# Design review: a helical minibinder against Mediator subunit 22

The starting design was a 76-residue minibinder whose two helices, joined by an acidic loop, lay along a largely helical target. That target was isoform Surf5A of Mediator of RNA polymerase II transcription subunit 22. Nothing here was measured experimentally: the structures and the effects on binding are all computed predictions.

Target sequence: MATQRVLPQSKETLLQSYNKRLKDDIKSILENFTEIIKTAKIEDETQVSRPAQAEQDHYEMHVRAANIVRAGESLMKLVSDLKQFLILNDFPSVNDAISLQNQQLRSLQEECDKKLISLRDEIAIDLYELEEEYYSSRYK

Starting binder sequence: GVEEEEEKAEDAFKDFAKAAKDALDFLDDIDDDDDDDDDDMDDDDLEDLIELLLSLAKAAFKLIAAILKFIKAKSS

Predicted structure:
Amino acid sequence: MATQRVLPQSKETLLQSYNKRLKDDIKSILENFTEIIKTAKIEDETQVSRPAQAEQDHYEMHVRAANIVRAGESLMKLVSDLKQFLILNDFPSVNDAISLQNQQLRSLQEECDKKLISLRDEIAIDLYELEEEYYSSRYK
Amino acid sequence: GVEEEEEKAEDAFKDFAKAAKDALDFLDDIDDDDDDDDDDMDDDDLEDLIELLLSLAKAAFKLIAAILKFIKAKSS
Repeated sequence: MATQRVLPQSKETLLQSYNKRLKDDIKSILENFTEIIKTAKIEDETQVSRPAQAEQDHYEMHVRAANIVRAGESLMKLVSDLKQFLILNDFPSVNDAISLQNQQLRSLQEECDKKLISLRDEIAIDLYELEEEYYSSRYK
Repeated sequence: GVEEEEEKAEDAFKDFAKAAKDALDFLDDIDDDDDDDDDDMDDDDLEDLIELLLSLAKAAFKLIAAILKFIKAKSS
């Protein structure tokens, strides 16, 4: 009996933590995606008369996309944390399948990060050029 | 062009939403069966949960890629 231990309630706390983290990430993705589509549809309908407003809307959509990237990274961390828990509790048969799929996810994450950086840079240049045109026209 | 990329982003979002629903329903089913720690999650349940979470993460990153393409098309 000296070697027998009562399992801690950490499994219930961990499951509750995973549930909350998963719901928060899903909510962030849903809300940010919805706002991107709303912003895009409003821009189409109003025929923005100011070029600076169009760039502000595109910048907002980029910020929303960055929030979705953060939520995706949080999902990857959740998977990684669960994988680490399973390894520590001696579930080695799952580790090989997780490792292969995790490598695929990491490749997708890297591709998305590169595209996000490229888009951010393009928007920043366009916004800078638009601001120059606005201020030049104003002082002519 | 922009309409094609928007439709692709909306399709990717539908895939994400389905994966999200599957993951949430699975967690709710485990939580409803939770009386004690012995039966709350066995090896098959843990493998299923991990597979669902990996599917959801993959759908999320595919959605991100589709959104970035859409935003780029909109900016052009």

On the binder's first helix, Phe13, Phe16, Ala20, Leu24, Leu27 and Ile30 followed a mostly hydrophobic strip from target Phe33 to Leu15. The second helix presented a long nonpolar face, including Ile50, Leu54, Phe61, Ile64 and Leu68, to several target helices. Near its end, binder Lys72 and Lys74 formed salt bridges with target Glu122 and Asp44, respectively. All mutations below were in the binder, and each variant was built from, and compared with, the best design so far.

## The helical faces and the C-terminal lysines

L24Q + L49M changed two binder leucines: Leu24 lay against target Lys23 and Ile26, and Leu49 against target Leu82. The pair was predicted to weaken binding. Gln24 kept only target Ile26, while Met49 held Leu82 and added Tyr18. A polar amide may have covered the hydrophobic strip less well, although the methionine could also have contributed.

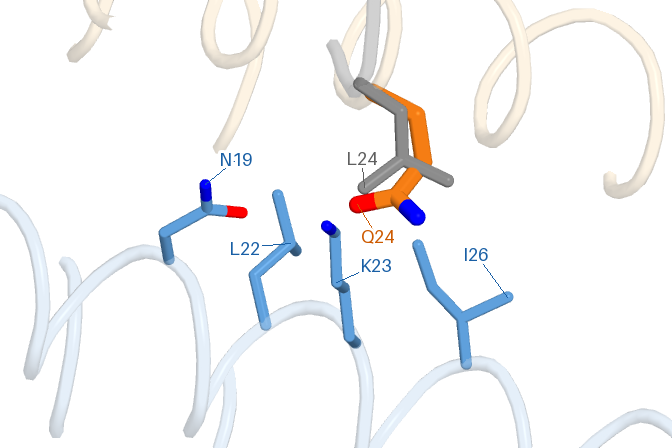
L24Q is shown with the old side chain in gray, the new one in orange, and target Asn19, Leu22, Lys23 and Ile26 in blue. Only one of the repeated predictions is pictured each time, with dashes for its possible hydrogen bonds; the description keeps to bonds found in a majority of the models.

In A20H + L68R, histidine replaced an alanine facing target Ile26, and arginine replaced a leucine touching target Cys112, Lys115 and Leu116. This was a much poorer predicted binder. It could not be placed reliably on the target, but larger, polar side chains plausibly fitted badly into these mostly nonpolar sites.

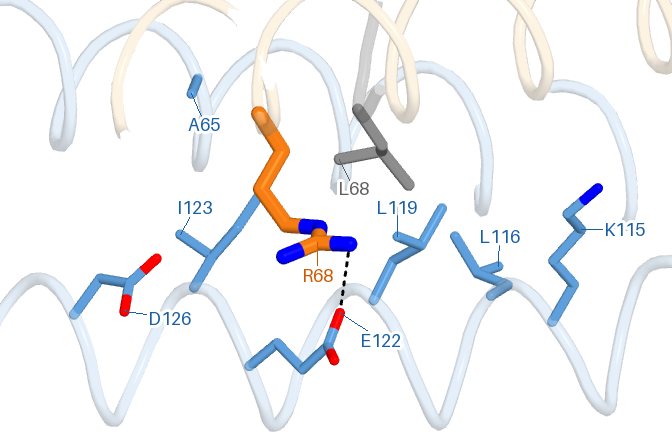
L68R is shown near target Lys115, Leu116, Leu119 and Glu122.

L24E + K74L removed the leucine beside target Lys23 and Ile26, along with the lysine that touched target Ala40 and Glu43 and paired with Asp44. The combination was predicted to be harmful. Glu24 retained only target Ile26, and Leu74 met target Met61 instead of the acidic patch. Either the lost salt bridge or reduced packing on the first helix could explain the result.

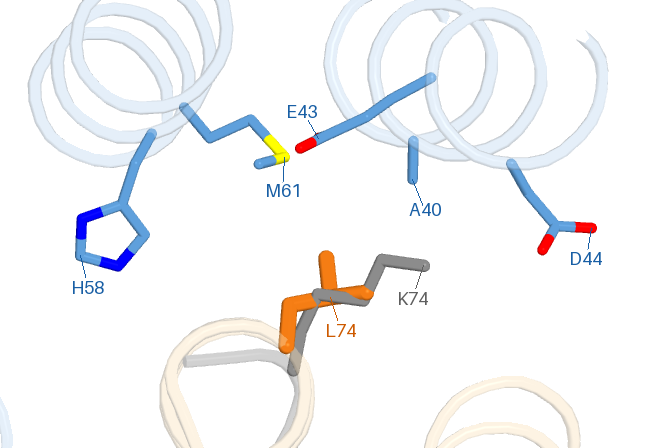
K74L is shown with target Ala40, Glu43, Asp44 and Met61.

L68A + K74I shortened the leucine on target Cys112, Lys115 and Leu116 and exchanged the lysine at target Asp44 for isoleucine. Binding was predicted to weaken. No dependable bound arrangement emerged, so the likely costs, less buried surface and a missing charge pair, are inferred from chemistry alone.

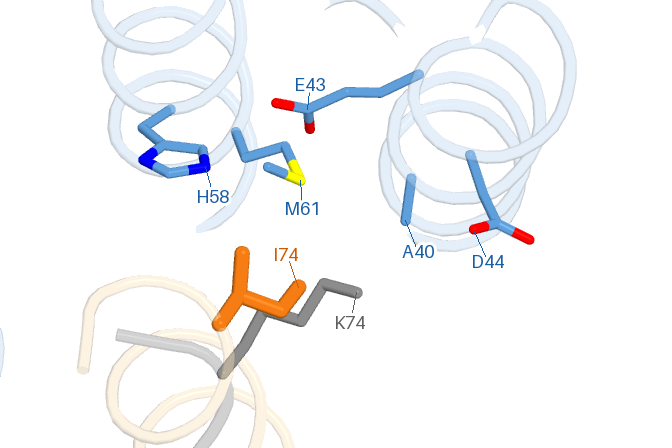
K74I appears beside target Glu43, Asp44, His58 and Met61.

Two binder lysines changed in K58Q + K74L: Lys58, which rested on target Leu105, and Lys74, the partner of target Asp44. The variant was predicted to be very harmful, and its position on the target was uncertain. Removing positive charges from an already acidic binder may have made the target's acidic patch harder to approach.

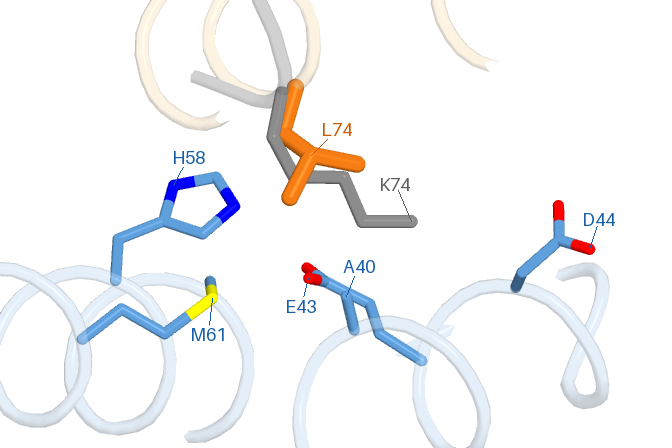
K74L is seen among target Ala40, Asp44, His58 and Met61.

A23Y + K72L enlarged an alanine that only grazed target Leu22 and replaced the lysine paired with target Glu122. It was predicted to be harmless but brought no clear gain, so it was not kept. Tyr23 settled against target Leu22 and Leu72 against target Leu119. Binder Leu56 moved from target Leu75 to Leu22, and binder Leu49 lost target Leu82. The new packing may have roughly offset the losses.

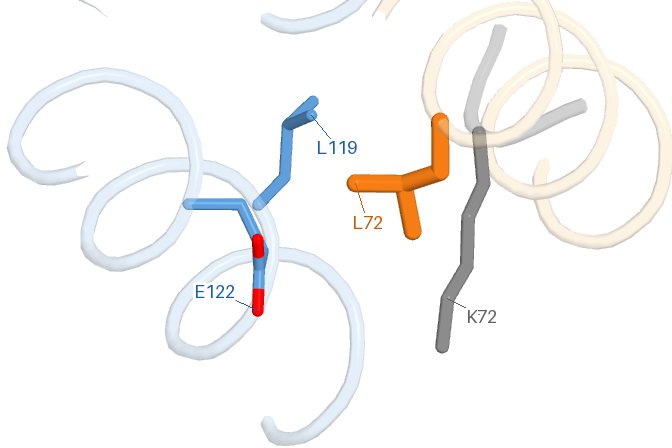
K72L is shown with target Leu119 and Glu122.

K72S + K74G put small residues in place of the lysines that bridged to target Glu122 and Asp44. This was predicted to weaken binding greatly, and it gave no trustworthy complex. Neither replacement could supply a salt bridge or much compensating packing, and glycine may also have loosened the end of the helix.

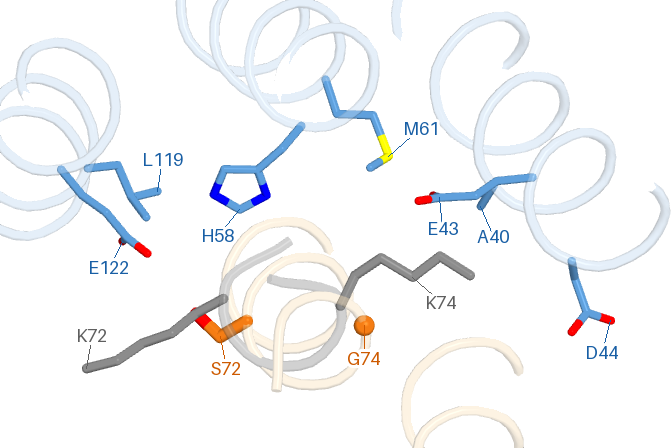
K72S + K74G is shown with target Glu43, Asp44, Leu119 and Glu122.

E6K + I64L reversed a charge at the fringe of target Ile37 and Lys41 and reshaped a side chain touching target Ile68, Val69 and Cys112. The result was a poorer predicted binder. Lys6 made no lasting contact, whereas Leu64 kept its neighbors and added target Ala65. Repulsion from target Lys41 was possible, but the contacts offered no clear explanation.

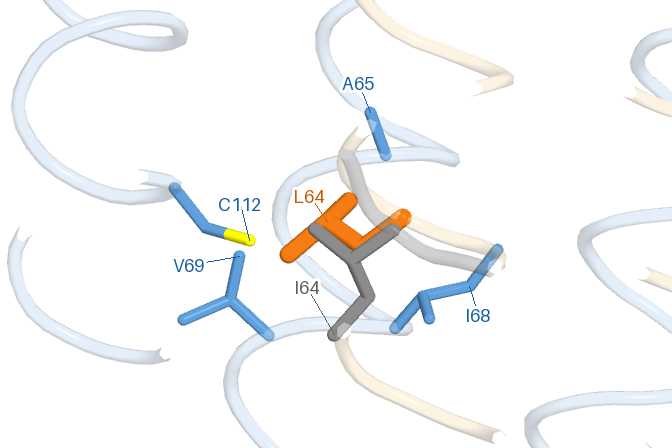
I64L sits among target Ala65, Ile68, Val69 and Cys112.

A9P + K74F altered an alanine that brushed target Phe33 and the lysine at target Ala40, Glu43 and Asp44. Together they were predicted to be harmful. Pro9 pressed against target Phe33, and Phe74 touched target Ala40, Glu43, His58 and Met61, but the salt bridge was gone and binder Asp31 approached the like-charged target Glu12. Those costs, or proline's disruption of the helix, may have outweighed the added packing.

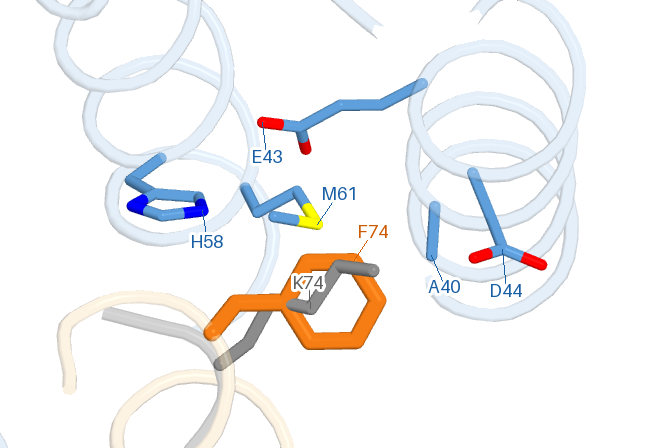
K74F is shown with target Ala40, Glu43, Asp44, His58 and Met61.

## The middle of the interface

L54S + L63R replaced binder Leu54, set among target Val79, Ile98, Gln101 and Leu105, and binder Leu63, which lay on target Phe33. The variant was a far poorer predicted binder, with no reliable placement. Serine probably left a hydrophobic space unfilled, and arginine may have brought charge into a nonpolar site; their effects could not be separated.

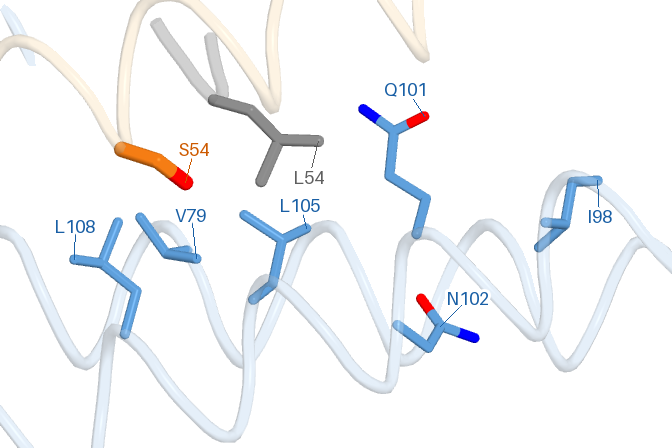
L54S appears with target Val79, Ile98, Gln101 and Leu105.

A23R + A57M lengthened two alanines, the first scarcely reaching target Leu22 and the second touching target Leu105. Binding was predicted to weaken. Arg23 found no stable partner, while Met57 reached target Leu75 and Val79. New salt bridges formed elsewhere, but binder Leu56 lost target Leu75 and binder Phe61 lost target Gly72 and Met76, suggesting that methionine crowded its neighbors.

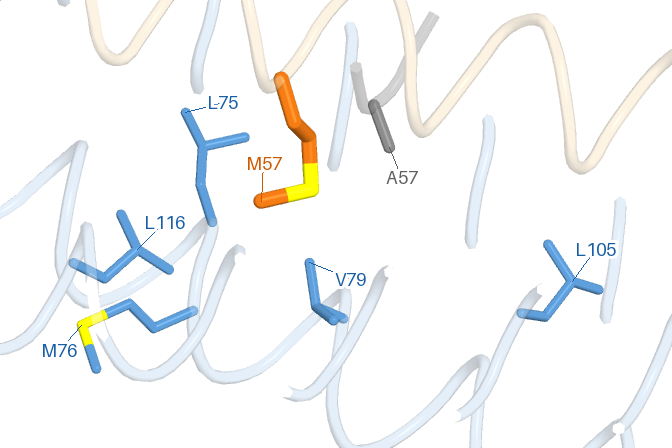
A57M is shown near target Leu75, Met76, Val79 and Leu105.

L27M + K58Q changed the leucine against target Asn19 and the lysine against target Leu105. The pair was predicted to strengthen binding and was carried forward, displacing the start as the best design so far. Met27 touched target Tyr18 as well as Asn19, and Gln58 lay on target Leu108. Flexible methionine may have suited the aromatic ring. K58Q had fared badly alongside K74L, a reminder that a pair's outcome need not describe each member.

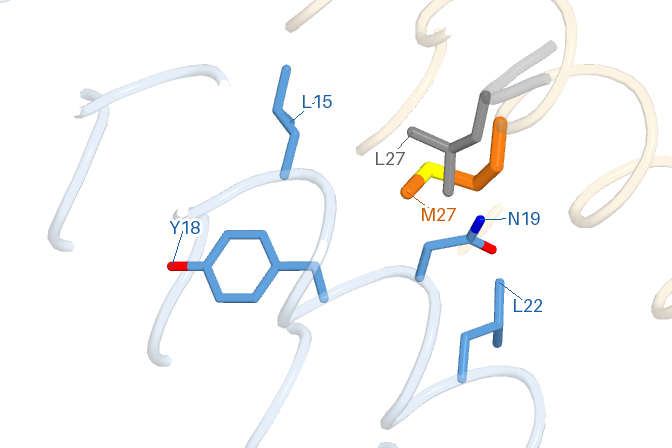
L27M is shown with target Leu15, Tyr18, Asn19 and Leu22.

## The helix ends and the connecting loop

In this new background, E6N + D31G removed a glutamate that now formed a salt bridge with target Lys41 and an aspartate that skimmed target Gln16. The change was predicted to be harmful. Asn6 only brushed target Ile37, and Gly31 had no persistent contact. Loss of the charge pair, or glycine's flexibility, may have outweighed packing gained elsewhere on target Ile36 and His58.

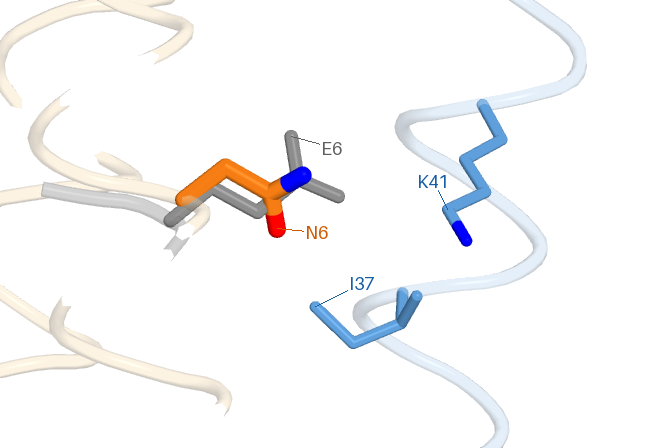
E6N appears beside target Ile37 and Lys41.

D40L + I67Y replaced a loop aspartate lightly touching target Pro8 and Lys11 and an isoleucine seated against target Phe33 and Ile68. It was predicted to weaken binding sharply. The complex was too uncertain to assign new contacts. Tyrosine may have been too bulky for that site, though the loop mutation could have shared the blame.

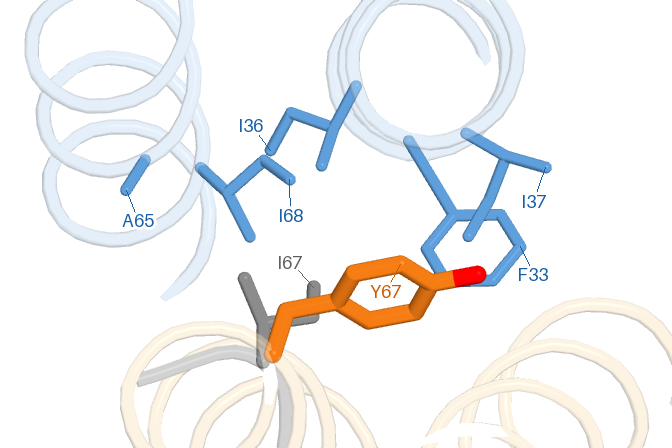
I67Y is overlaid on the earlier design's pose, with target Phe33, Ile36, Ile37 and Ile68.

D43P + E47M changed the start of the second helix. Binder Asp43 had hydrogen-bonded to target Ser93 and touched Val94, while binder Glu47 made only glancing contact with target Val94, Ala97 and Gln101. The variant was predicted to be helpful, and both mutations were kept. Pro43 rested on target Phe91, and Met47 on target Gln101 and Leu105, with nearby contacts both gained and lost. Proline is often tolerated in a helix's first turn, and methionine probably covered nonpolar surface better than glutamate had.

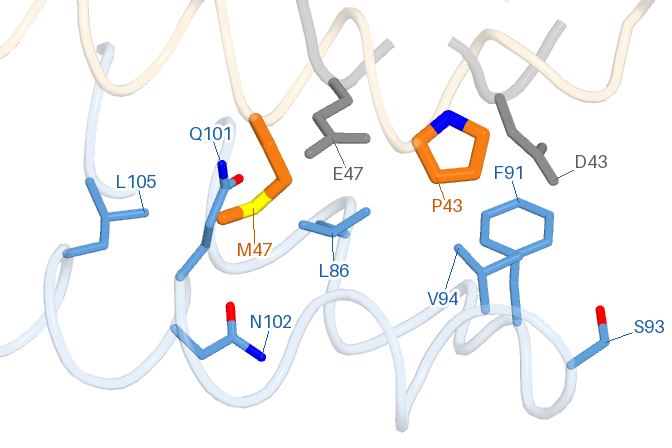
D43P + E47M is shown with target Phe91, Ser93, Gln101 and Leu105.

## The hydrophobic core

F16A + L54A trimmed the phenylalanine on target Ile26 and Ile29 and the leucine now surrounded by target Met76, Val79, Leu105, Leu108 and Gln109. A much poorer predicted binder resulted. Ala16 had no consistent contact, and Ala54 hardly reached target Val79 and Leu108. Since alanine favors helices, lost hydrophobic packing was a likelier cause than lost helical structure.

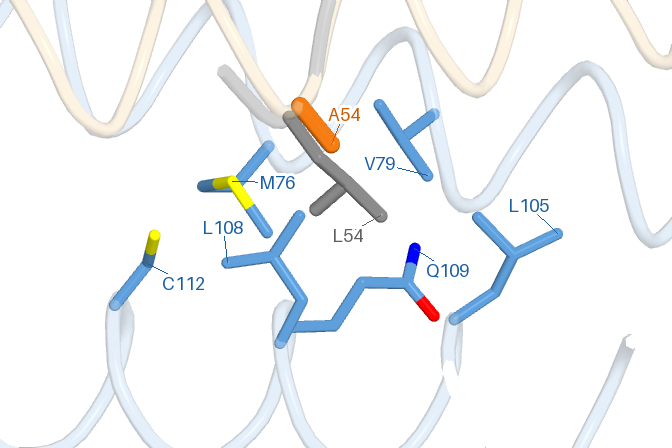
L54A is seen among target Met76, Val79, Leu105 and Leu108.

A57N + F61I replaced an alanine in marginal contact with target Leu75 and Met76 and a phenylalanine lying on target Gly72, Met76, Leu116 and Leu119. The combination was predicted to strengthen binding and was retained. Asn57 fitted against target Leu75 and Met76, while Ile61 met target Cys112, Lys115 and Leu116. Farther away, contacts formed with target Leu15, Phe91 and Asn102. Enlarging one side chain while shrinking its neighbor a turn away may have improved the fit, but neither was tested alone.

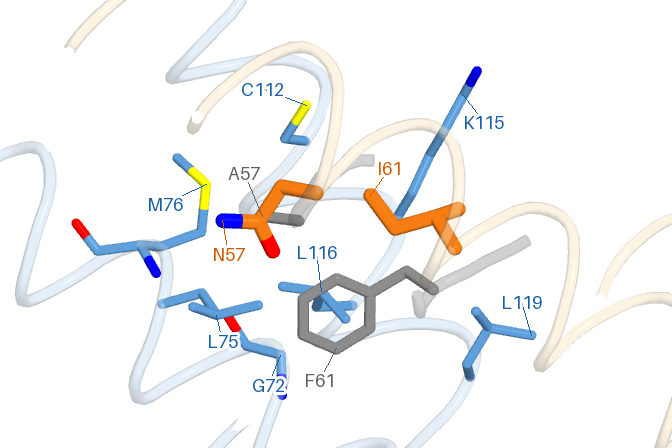
A57N + F61I is shown with target Leu75, Met76, Cys112 and Leu116.

## The whole interface

The best design overall carried L27M + D43P + E47M + A57N + K58Q + F61I. It was a far better predicted binder than the start, and its interface was modelled with confidence.

Final binder sequence: GVEEEEEKAEDAFKDFAKAAKDALDFMDDIDDDDDDDDDDMDPDDLMDLIELLLSLNQAAIKLIAAILKFIKAKSS

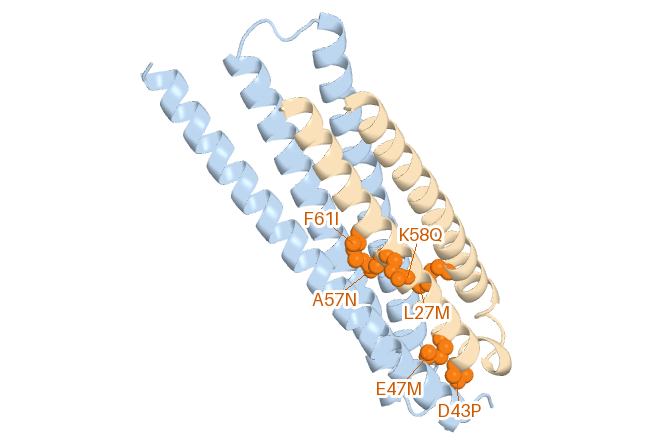
The final complex has the target in pale blue, the binder in pale orange, and side chains that differ from the start as orange spheres.

The predictions favored an extended hydrophobic face on both binder helices. On the first, Phe13, Phe16, Ala20 and Leu24 covered the strip from target Leu22 to Phe33, and binder Met27 reached target Tyr18. On the second, Ile50, Leu53, Leu54, Leu63, Ile64, Ile67 and Leu68 supplied aliphatic packing. Proline at binder position 43 with methionine at 47 suited the region from target Phe91 to Asn102, and medium-sized side chains at 57 and 61 suited the center. These preferences came from paired mutations, so individual contributions remained uncertain.

At the edge, the predictions favored complementary charges: binder Glu6 for target Lys41, and binder Lys74 for target Asp44. Every variant that replaced Lys74 was a poorer predicted binder, whereas binder Lys72 could give way to leucine, at least alongside A23Y. The predictions argued against shrinking binder Phe16 and Leu54 together, and against combinations that put arginine at 63 or 68, polar residues at 24, bulk at 20 or 67, or proline or glycine within a helix. Added contacts alone did not ensure a predicted gain, particularly when they came at the expense of a salt bridge or a neighbor's packing.